# Swaps in an antibody Fv against TusB

The target was the sulfurtransferase complex subunit TusB from a Thorarchaeota archaeon.

Target sequence: MKVVLVKVLIWISDECKSLFEVVDGIKKSGNEVGLLLVQDGVFQADKGNPCSKGVMKLGVPVYAARPHVQERGLEGRLTPGVSLVDFGDMVDLAMDKYEMIVSL

Starting Fv, with heavy and light chains each numbered sequentially: VH: EVKLEESGGGLVQPGGSMKLSCVASGIAVSKNFTSWVRQSPEKGLEWVAEIWPAKHGSATHYAASVKGRFTISRDDSKSSVYLQMNNLRPEDTGIYYCTTDDGDYLDKYYWGQGTSLTVSS VL: DIVLTQSPASLAVSLGQRATISCRASESFNYNSANIINWFQQRPGQPPKLLIYASSLRGSGVPARFSGSGSGTDFSLNIHPMEEDDTAMYFCQQDFFPPITFGGGTKLEIK

A model of the two together, with the target as the first chain:
């Protein structure tokens, strides 16, 4: 029986960043992981960006800040399965849904 | 236990067509990244085509050498992935493997036993 | 496309000694992250099998004598101590930045 130990939210602002080793390690330790894409990090949710495959292969919830997506003209281009969130939703993720926040 | 079983290979003349099948058990093909990879003495391992999980739009991608001639598809009800190959060339000769990558964990990367394709006059 | 260059193409190693196989990527995959390199073992007459993932993590059931390392564009697979069953082809692969690419392979055998 596997018990979820900690719910970790990772904030990502880099356009193309590999997190495979970190996310795999956290998941295999029995923790939950979510990714919050902010600023230029939202380009990792662009279905035309080659780096989006890597993000989707992590197999965790992926959230993208709607204001940052809109500012970059990406609203119609997001990879299916990415959740758009407003700033209020981001506060709920950081304060309520997840227990540990890691900025990478 | 995850098992991938390819079938449909054989001998075909240049210009011909062939359809390969990959039947999966122990996984849901709709949740995985599934690829065809071929192997020949001349080129080693060469990626051919990929189909993405359904939750990511089942997007398909092809190597430049096969684009326009090959079509990858998936039938979730049959736990199967297919490769339709048209206008075959001698350079397409090789062993074709079905590979799958679990969408949840990076260490769950599986290969089938392969099916042999020979394109020769 | 990311080109992976393996060296050597062929390597003979005495039982109990260290085998080292190199894989070099033609470019870094992104700005600030380690590249993701997988290593596969292919024994004669068998399909490839995952050995190392994420450049340094062992696949399920893989003995500790196999280790991977590297960053940027330079990666290596180490086997120490070399055992008879390790005679095989070894391939590096990247599956992070499309299209998927493989190294040319290294034939490893007992000296």
């Amino acid at each position: 029986m596997k018990v979820v130990l900690v719910k970790v939210l990772i904030w990502i602002s880099d356009e193309c960043k590999s997190l495979f080793e970190v996310v795999d390690g956290i998941k295999k330790s029995g923790n939950e992981v979510g990714l919050l894409l902010v600023q230029d990090g939202v380009f990792q949710a662009d279905k035309g960006n080659p780096c989006s495959k890597g993000v989707m292969k992590l197999g965790v919830p992926v959230y993208a800040a709607r204001p940052h997506v809109q500012e970059r003209g990406l609203e119609g281009r997001l990879t299916p399965g990415v959740s758009l969130v407003d700033f209020g939703d981001m506060v709920d993720l950081a304060m309520d849904k997840y227990e540990m926040i890691v900025s990478l | 236990e995850v098992k991938l079983e390819e079938s449909g290979g054989g001998l075909v003349q240049p210009g011909g067509s062939m359809k390969l099948s990959c039947v999966a058990s122990g996984i849901a093909v709709s949740k995985n990244f599934t690829s065809w990879v071929r192997q020949s003495p001349e080129k080693g391992l060469e990626w051919v085509a990929e189909i993405w999980p359904a939750k990511h739009g089942s997007a398909t991608h092809y190597a430049a050498s096969v684009k326009g001639r090959f079509t990858i598809s998936r039938d979730d009800s049959k736990s199967s992935v297919y490769l339709q190959m048209n206008n075959l060339r001698p350079e397409d000769t090789g062993i074709y493997y079905c590979t799958t990558d679990d969408g949840d964990y990076l260490d769950k990367y599986y290969w089938g036993q392969g099916t042999s394709l020979t394109v020769s006059s | 496309d990311i080109v992976l260059t393996q060296s050597p193409a062929s390597l003979a190693v005495s039982l109990g000694q260290r085998a080292t196989i190199s894989c070099r990527a033609s470019e870094s995959f992104n700005y600030n992250s380690a590249n993701i390199i997988n290593w596969f073992q292919q024994r004669p007459g068998q399909p490839p099998k995952l050995l190392i993932y994420a450049s340094s993590l062992r696949g399920s059931g893989v003995p500790a004598r196999f280790s991977g390392s590297g960053s940027g564009t330079d990666f290596s697979l180490n086997i120490h101590p070399m055992e008879e069953d390790d005679t095989a082809m070894y391939f590096c692969q990247q599956d992070f930045f499309p299209p998927i690419t493989f190294g040319g392979g290294t034939k490893l055998e007992i000296k």

Every structure and binding outcome here was predicted by computation, and none was measured.

## Trial 1: heavy F33K/light L57I

Engineered into the starting design, heavy F33K/light L57I loosened predicted binding. Heavy F33 had rested against target K53, M56 and K57, while light L57 only grazed target D24. The variant could not be placed reliably. A lysine beside the target's lysines would plausibly be repelled, though that swap was not tested alone.

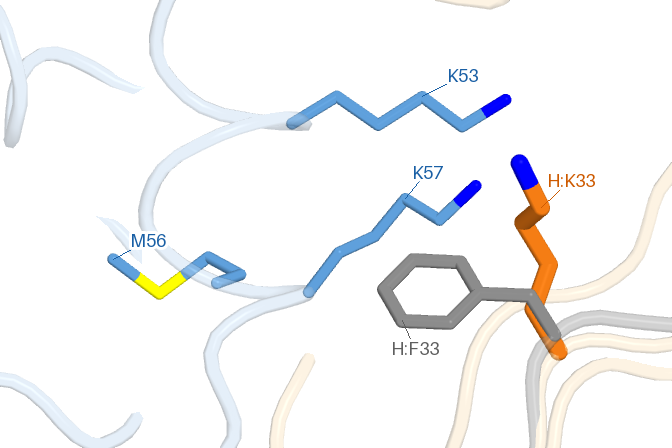
Heavy F33K overlaid on the earlier pose, with the old side chain gray, the new one orange, and target K53, M56 and K57 blue. Only one of the repeated predictions is pictured each time, with dashes for its possible hydrogen bonds; the discussion ignores those that don't recur across predictions.

## Trial 2: heavy D104W/light F96W

When the binder carried heavy D104W/light F96W, its predicted affinity fell. The backbone of heavy D104 had hydrogen-bonded to target K27, and light F96 had lain against target S18, F20 and G54. No dependable pose emerged, so crowding by either tryptophan remained only a guess.

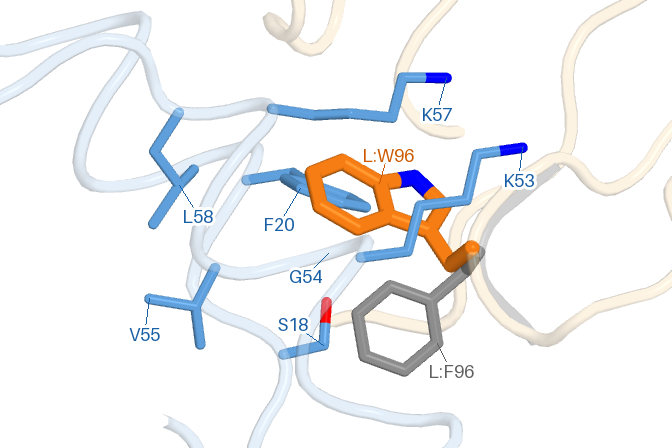
Light F96W overlaid on the earlier pose, near target S18, F20 and G54.

## Trial 3: heavy H56F/light I36L

In the heavy H56F/light I36L variant, modelled recognition of the target was poorer than in the starting design. Heavy H56 had touched target M56 and hydrogen-bonded to the backbone of target P80, while light I36 met target F20. The new contacts were uncertain, but a phenylalanine ring could not have supplied histidine's hydrogen bonding.

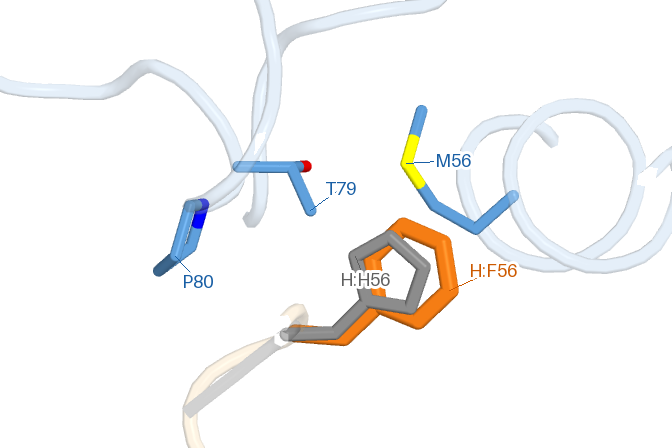
Heavy H56F overlaid on the earlier pose, near target M56, T79 and P80.

## Trial 4: heavy G57S/heavy L106F

Built into the starting design, heavy G57S/heavy L106F weakened computed binding. Heavy G57 had brushed target P80, and heavy L106, in CDR-H3, had packed against target F20. The variant had no trustworthy placement. Serine may have restricted the CDR-H2 backbone, or the rigid ring may have fitted less well than leucine.

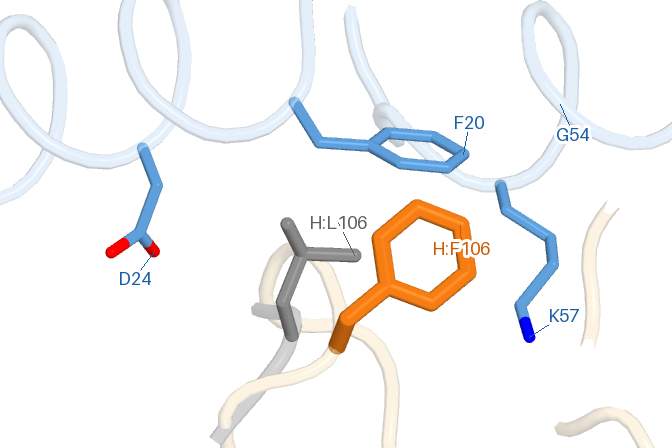
Heavy L106F overlaid on the earlier pose, near target F20, D24, G54 and K57.

## Trial 5: heavy E50Y/light D95R

With heavy E50Y/light D95R, expected affinity dropped. Heavy E50 had formed a salt bridge with target K53, and light D95 with target K53 and K57. Although the new pose was unresolved, removing these acids and adding a positive charge probably spoiled the match to this basic patch.

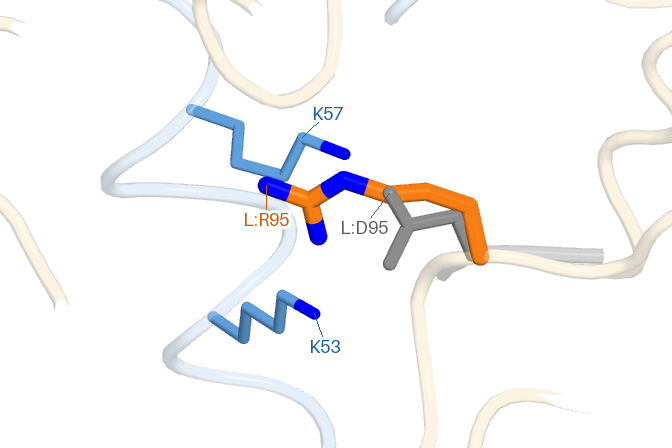
Light D95R overlaid on the earlier pose, near target K53 and K57.

## Trial 6: light D95G/light P98I

The light D95G/light P98I variant was predicted to recognize the target less well than the starting design. In CDR-L3, D95 had paired with target K53 and K57, and P98 had sat against target P50 and K53. No clear pose resulted. The lost charge or a more flexible loop could have been responsible.

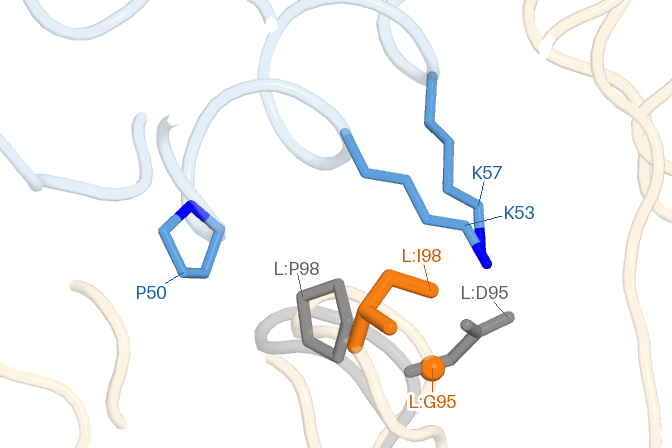
Light D95G/light P98I with target P50, K53 and K57.

## Trial 7: heavy D104P

Introduced alone, heavy D104P roughly preserved predicted binding. The backbone hydrogen bond to target K27 gave way to glancing contact with target K27 and L58. Heavy G103 also lost its backbone bond to target G59, and heavy Y105 its packing on target K27. These contacts appeared dispensable here, but the swap brought no gain and was not kept.

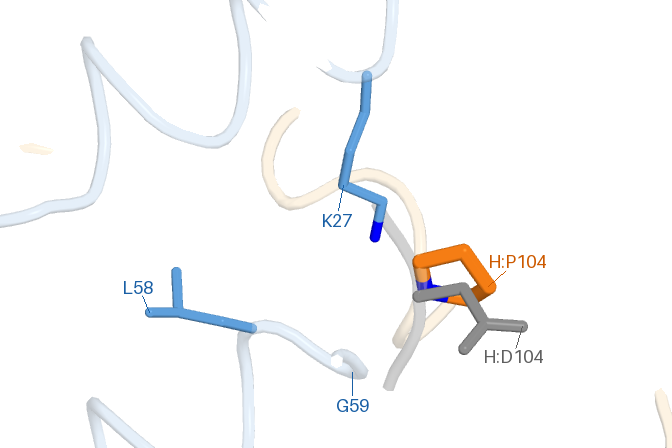
Heavy D104P with target K27, L58 and G59.

## Trial 8: heavy Y105F/light D95Y

When the binder carried heavy Y105F/light D95Y, its computed affinity declined. Heavy Y105 had leaned on target K27 and K28, and light D95 had salt-bridged target K53 and K57. The variant's position was uncertain. Losing the acid again seemed a likely cause, though the missing hydroxyl at heavy 105 could not be excluded.

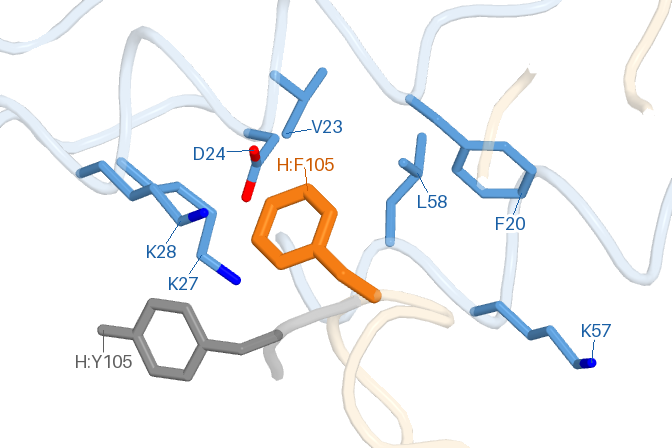
Heavy Y105F with target residues including D24, K27 and K28.

## Trial 9: light N32L

In the light N32L variant, predicted recognition improved over the starting design. This CDR-L1 residue went from skimming target K17 to skimming target S18, while light F96 stopped packing on target S18. The contacts did not explain the gain, although it belonged to this swap alone. The variant became the best design so far.

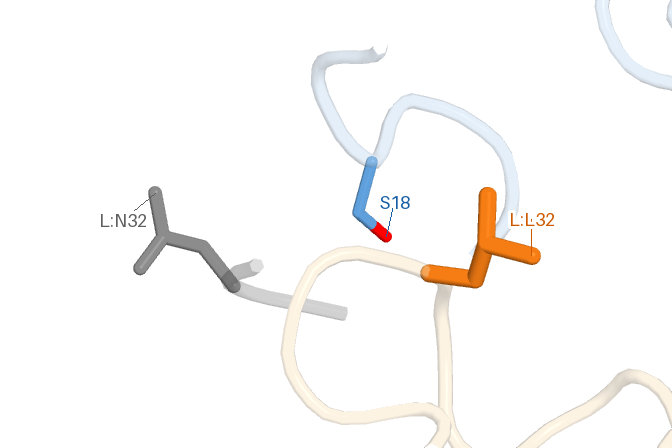
Light N32L near target S18, with the old binder overlaid on the new pose.

## Trial 10: heavy L106F/light D95G

Engineered into the best design so far, heavy L106F/light D95G greatly loosened modelled binding. Heavy L106 had packed against target F20, and light D95 had paired with target K53 and K57. No reliable pose was found. Disturbing a hydrophobic contact and a charged one together may have compounded the cost.

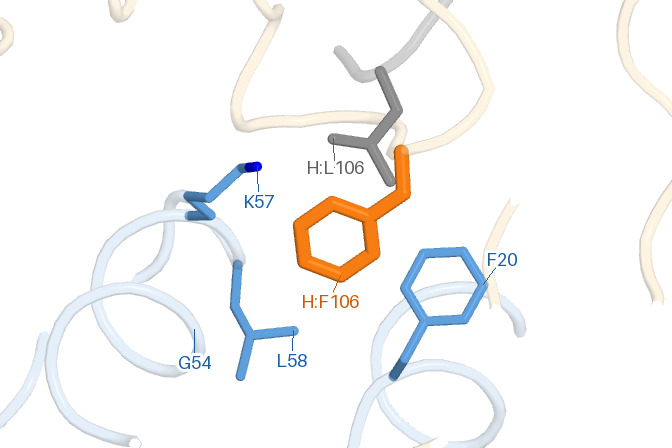
Heavy L106F with target F20, G54, K57 and L58.

## Trial 11: heavy K55R/heavy H56N

With heavy K55R/heavy H56N, predicted affinity rose. Heavy K55 had hardly reached target P80 and G81, whereas R55 made a backbone-to-backbone hydrogen bond with target G81. Heavy N56 gave up histidine's packing on target M56 and T79 but kept the hydrogen bond to the target P80 backbone. Elsewhere, light Y53 gained packing on target D24.

The pair may have seated CDR-H2 better along the target loop, whose exposed backbone suited a small polar donor such as asparagine. Both swaps were carried forward.

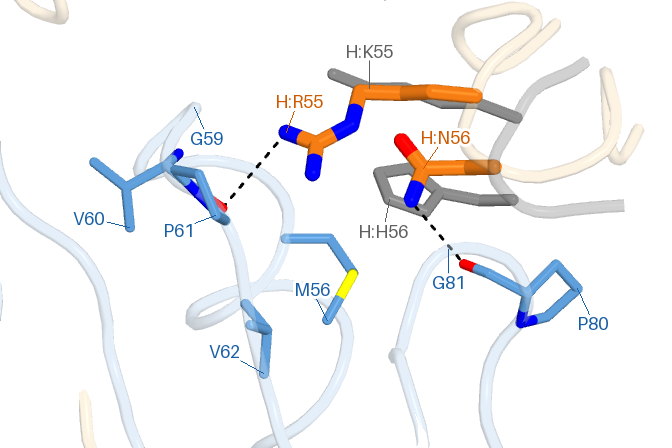
Heavy K55R/heavy H56N with target residues including M56, P80 and G81.

## Trial 12: heavy D104P/light R58L

In the heavy D104P/light R58L variant, computed recognition was poorer than in the best design so far. Heavy 104 retained its backbone hydrogen bond to target K27, and light 58 made no lasting target contact before or after. The contacts left the decline unexplained.

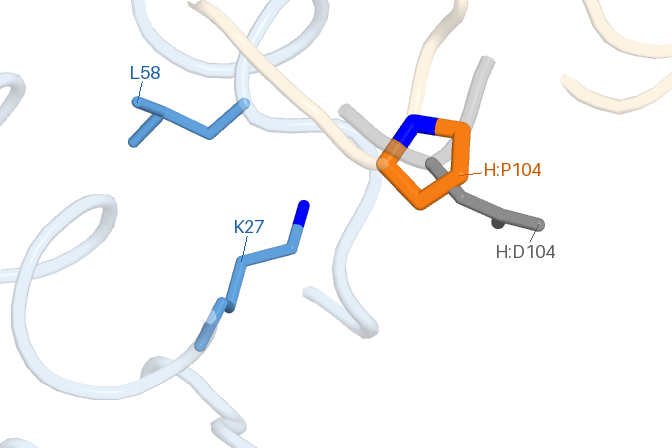
Heavy D104P with target K27 and L58.

## Trial 13: heavy G57S/light F97R

Added to the best design so far, heavy G57S/light F97R sharply weakened predicted binding. Heavy 57 still grazed target P80, and light 97 still lay against target P50. Heavy N56 gained packing on target P80, but heavy R55 lost its bond to target G81. Replacing glycine may have distorted CDR-H2, and arginine may have been a poor substitute for a nonpolar ring.

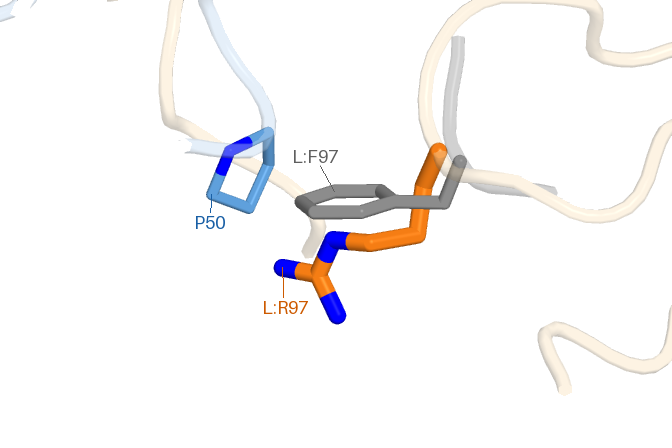
Light F97R with target P50.

## Trial 14: heavy D101P/light S33G

When the binder carried heavy D101P/light S33G, its expected affinity increased. Heavy D101 had salt-bridged target K57, which the proline merely brushed. Light 33 had no persistent contact as either serine or glycine, while light L57 gained packing on target E21. Changed loop shapes may have outweighed the lost salt bridge. Both swaps were kept, with neither separately credited.

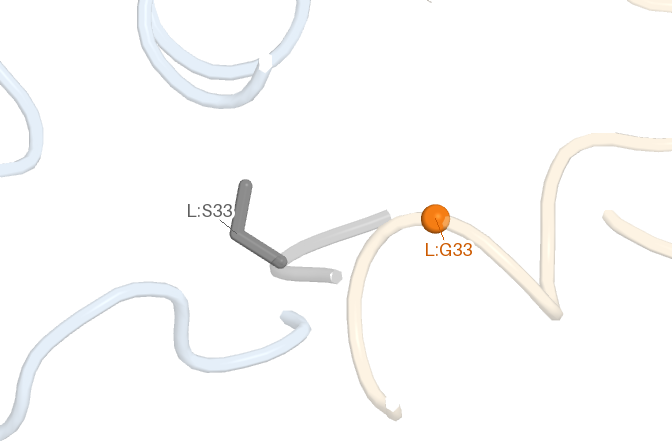
Light S33G, with the old binder overlaid on the new pose and no target residue near enough to draw.

## Trial 15: heavy D104P/light A34I

In the heavy D104P/light A34I variant, modelled recognition was far poorer than in the best design so far. The heavy D104 backbone had bonded to target K27, while light A34 had no stable contact. The variant could not be positioned with confidence. Another proline near heavy P101 may have overconstrained CDR-H3, or isoleucine may have crowded CDR-L1.

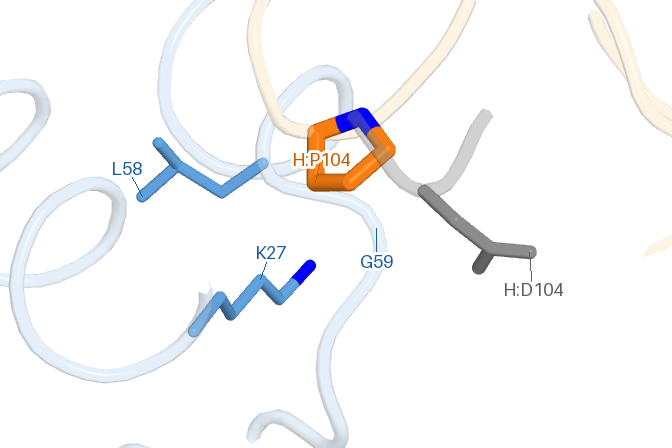
Heavy D104P with target K27, L58 and G59.

## Trial 16: heavy G57L/heavy D104P

Built into the best design so far, heavy G57L/heavy D104P greatly reduced predicted binding. Leucine packed against target P80, which glycine had only skimmed. Heavy N56 and A59 joined it there, and heavy W52 reached target T79. However, heavy 104 lost its bond to target K27, heavy R55 its bond to target G81, heavy D107 its salt bridge with target K28, and light Y53 its bond to target D24. The added packing apparently could not repay polar losses across the interface.

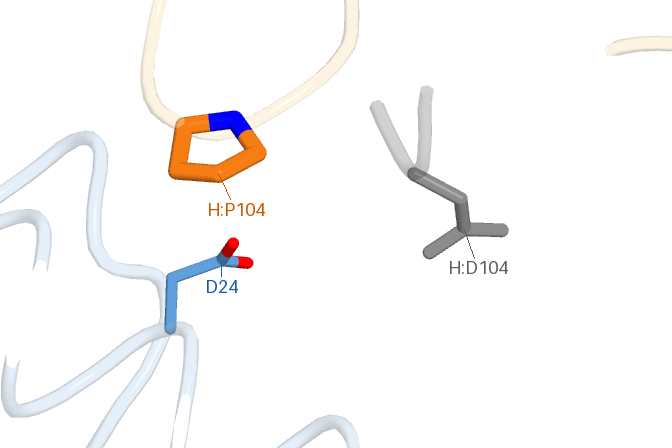
Heavy D104P near target D24, with the old binder overlaid on the new pose.

## Trial 17: heavy G103R/light L57I

With heavy G103R/light L57I, computed affinity rose. Heavy G103 had only grazed target K27 and G59. The arginine packed against target G59, hydrogen-bonded to the target M56 backbone, and used its own backbone to bond to target K27, a contact heavy D104 lost. Light 57 stayed against target E21. Heavy L106 gained target V23, light Y53 gained target F20, and light F96 traded target F20 for C16.

Arginine plausibly suited the exposed carbonyls at the end of the target helix, though its effect was not isolated. Both swaps were kept.

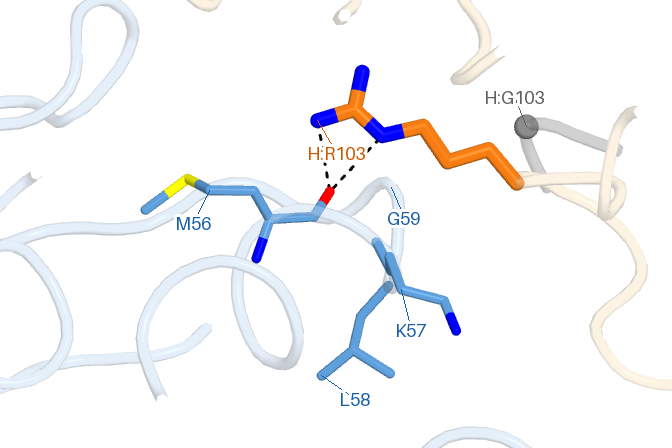
Heavy G103R with target M56, K57, L58 and G59.

## The final design and what the target favored

The best design overall combined heavy K55R/H56N/D101P/G103R with light N32L/S33G/L57I. It was predicted to bind far better than the start, with a confidently modelled interface.

Final Fv: VH: EVKLEESGGGLVQPGGSMKLSCVASGIAVSKNFTSWVRQSPEKGLEWVAEIWPARNGSATHYAASVKGRFTISRDDSKSSVYLQMNNLRPEDTGIYYCTTPDRDYLDKYYWGQGTSLTVSS VL: DIVLTQSPASLAVSLGQRATISCRASESFNYLGANIINWFQQRPGQPPKLLIYASSIRGSGVPARFSGSGSGTDFSLNIHPMEEDDTAMYFCQQDFFPPITFGGGTKLEIK

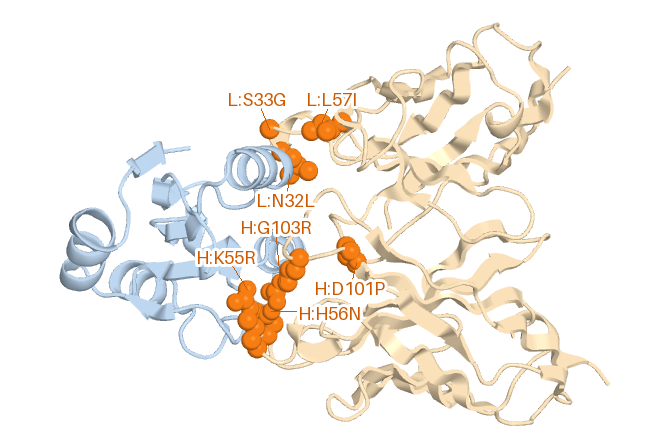
The whole final complex, with the target pale blue, the binder pale orange and side chains differing from the start as orange spheres.

The predictions favored acids facing the target's lysines: heavy E50 at K53, light D95 at K53 and K57, and heavy D107 at K28. Aromatic heavy F33 and W52 packed around target K53 and M56, while light Y53 hydrogen-bonded to target D24 and K28. Nonpolar side chains covered the neighboring surface, with heavy L106 on target F20, V23 and L58, and light L32, F96, F97 and P98 spread around target C16 and P50. Most of these roles rested on modelled contacts or paired swaps.

The favored designs also engaged the target's backbone, through heavy R55 at G81, a small polar heavy N56 at P80, and a long heavy R103 at M56.

The predictions disfavored pairs that removed light D95, replaced heavy G57, put phenylalanine at heavy 56 or 106, or exchanged heavy F33 or light F97 for a basic residue. Heavy D104P was neutral alone, but predicted binding fell in every combination that included it.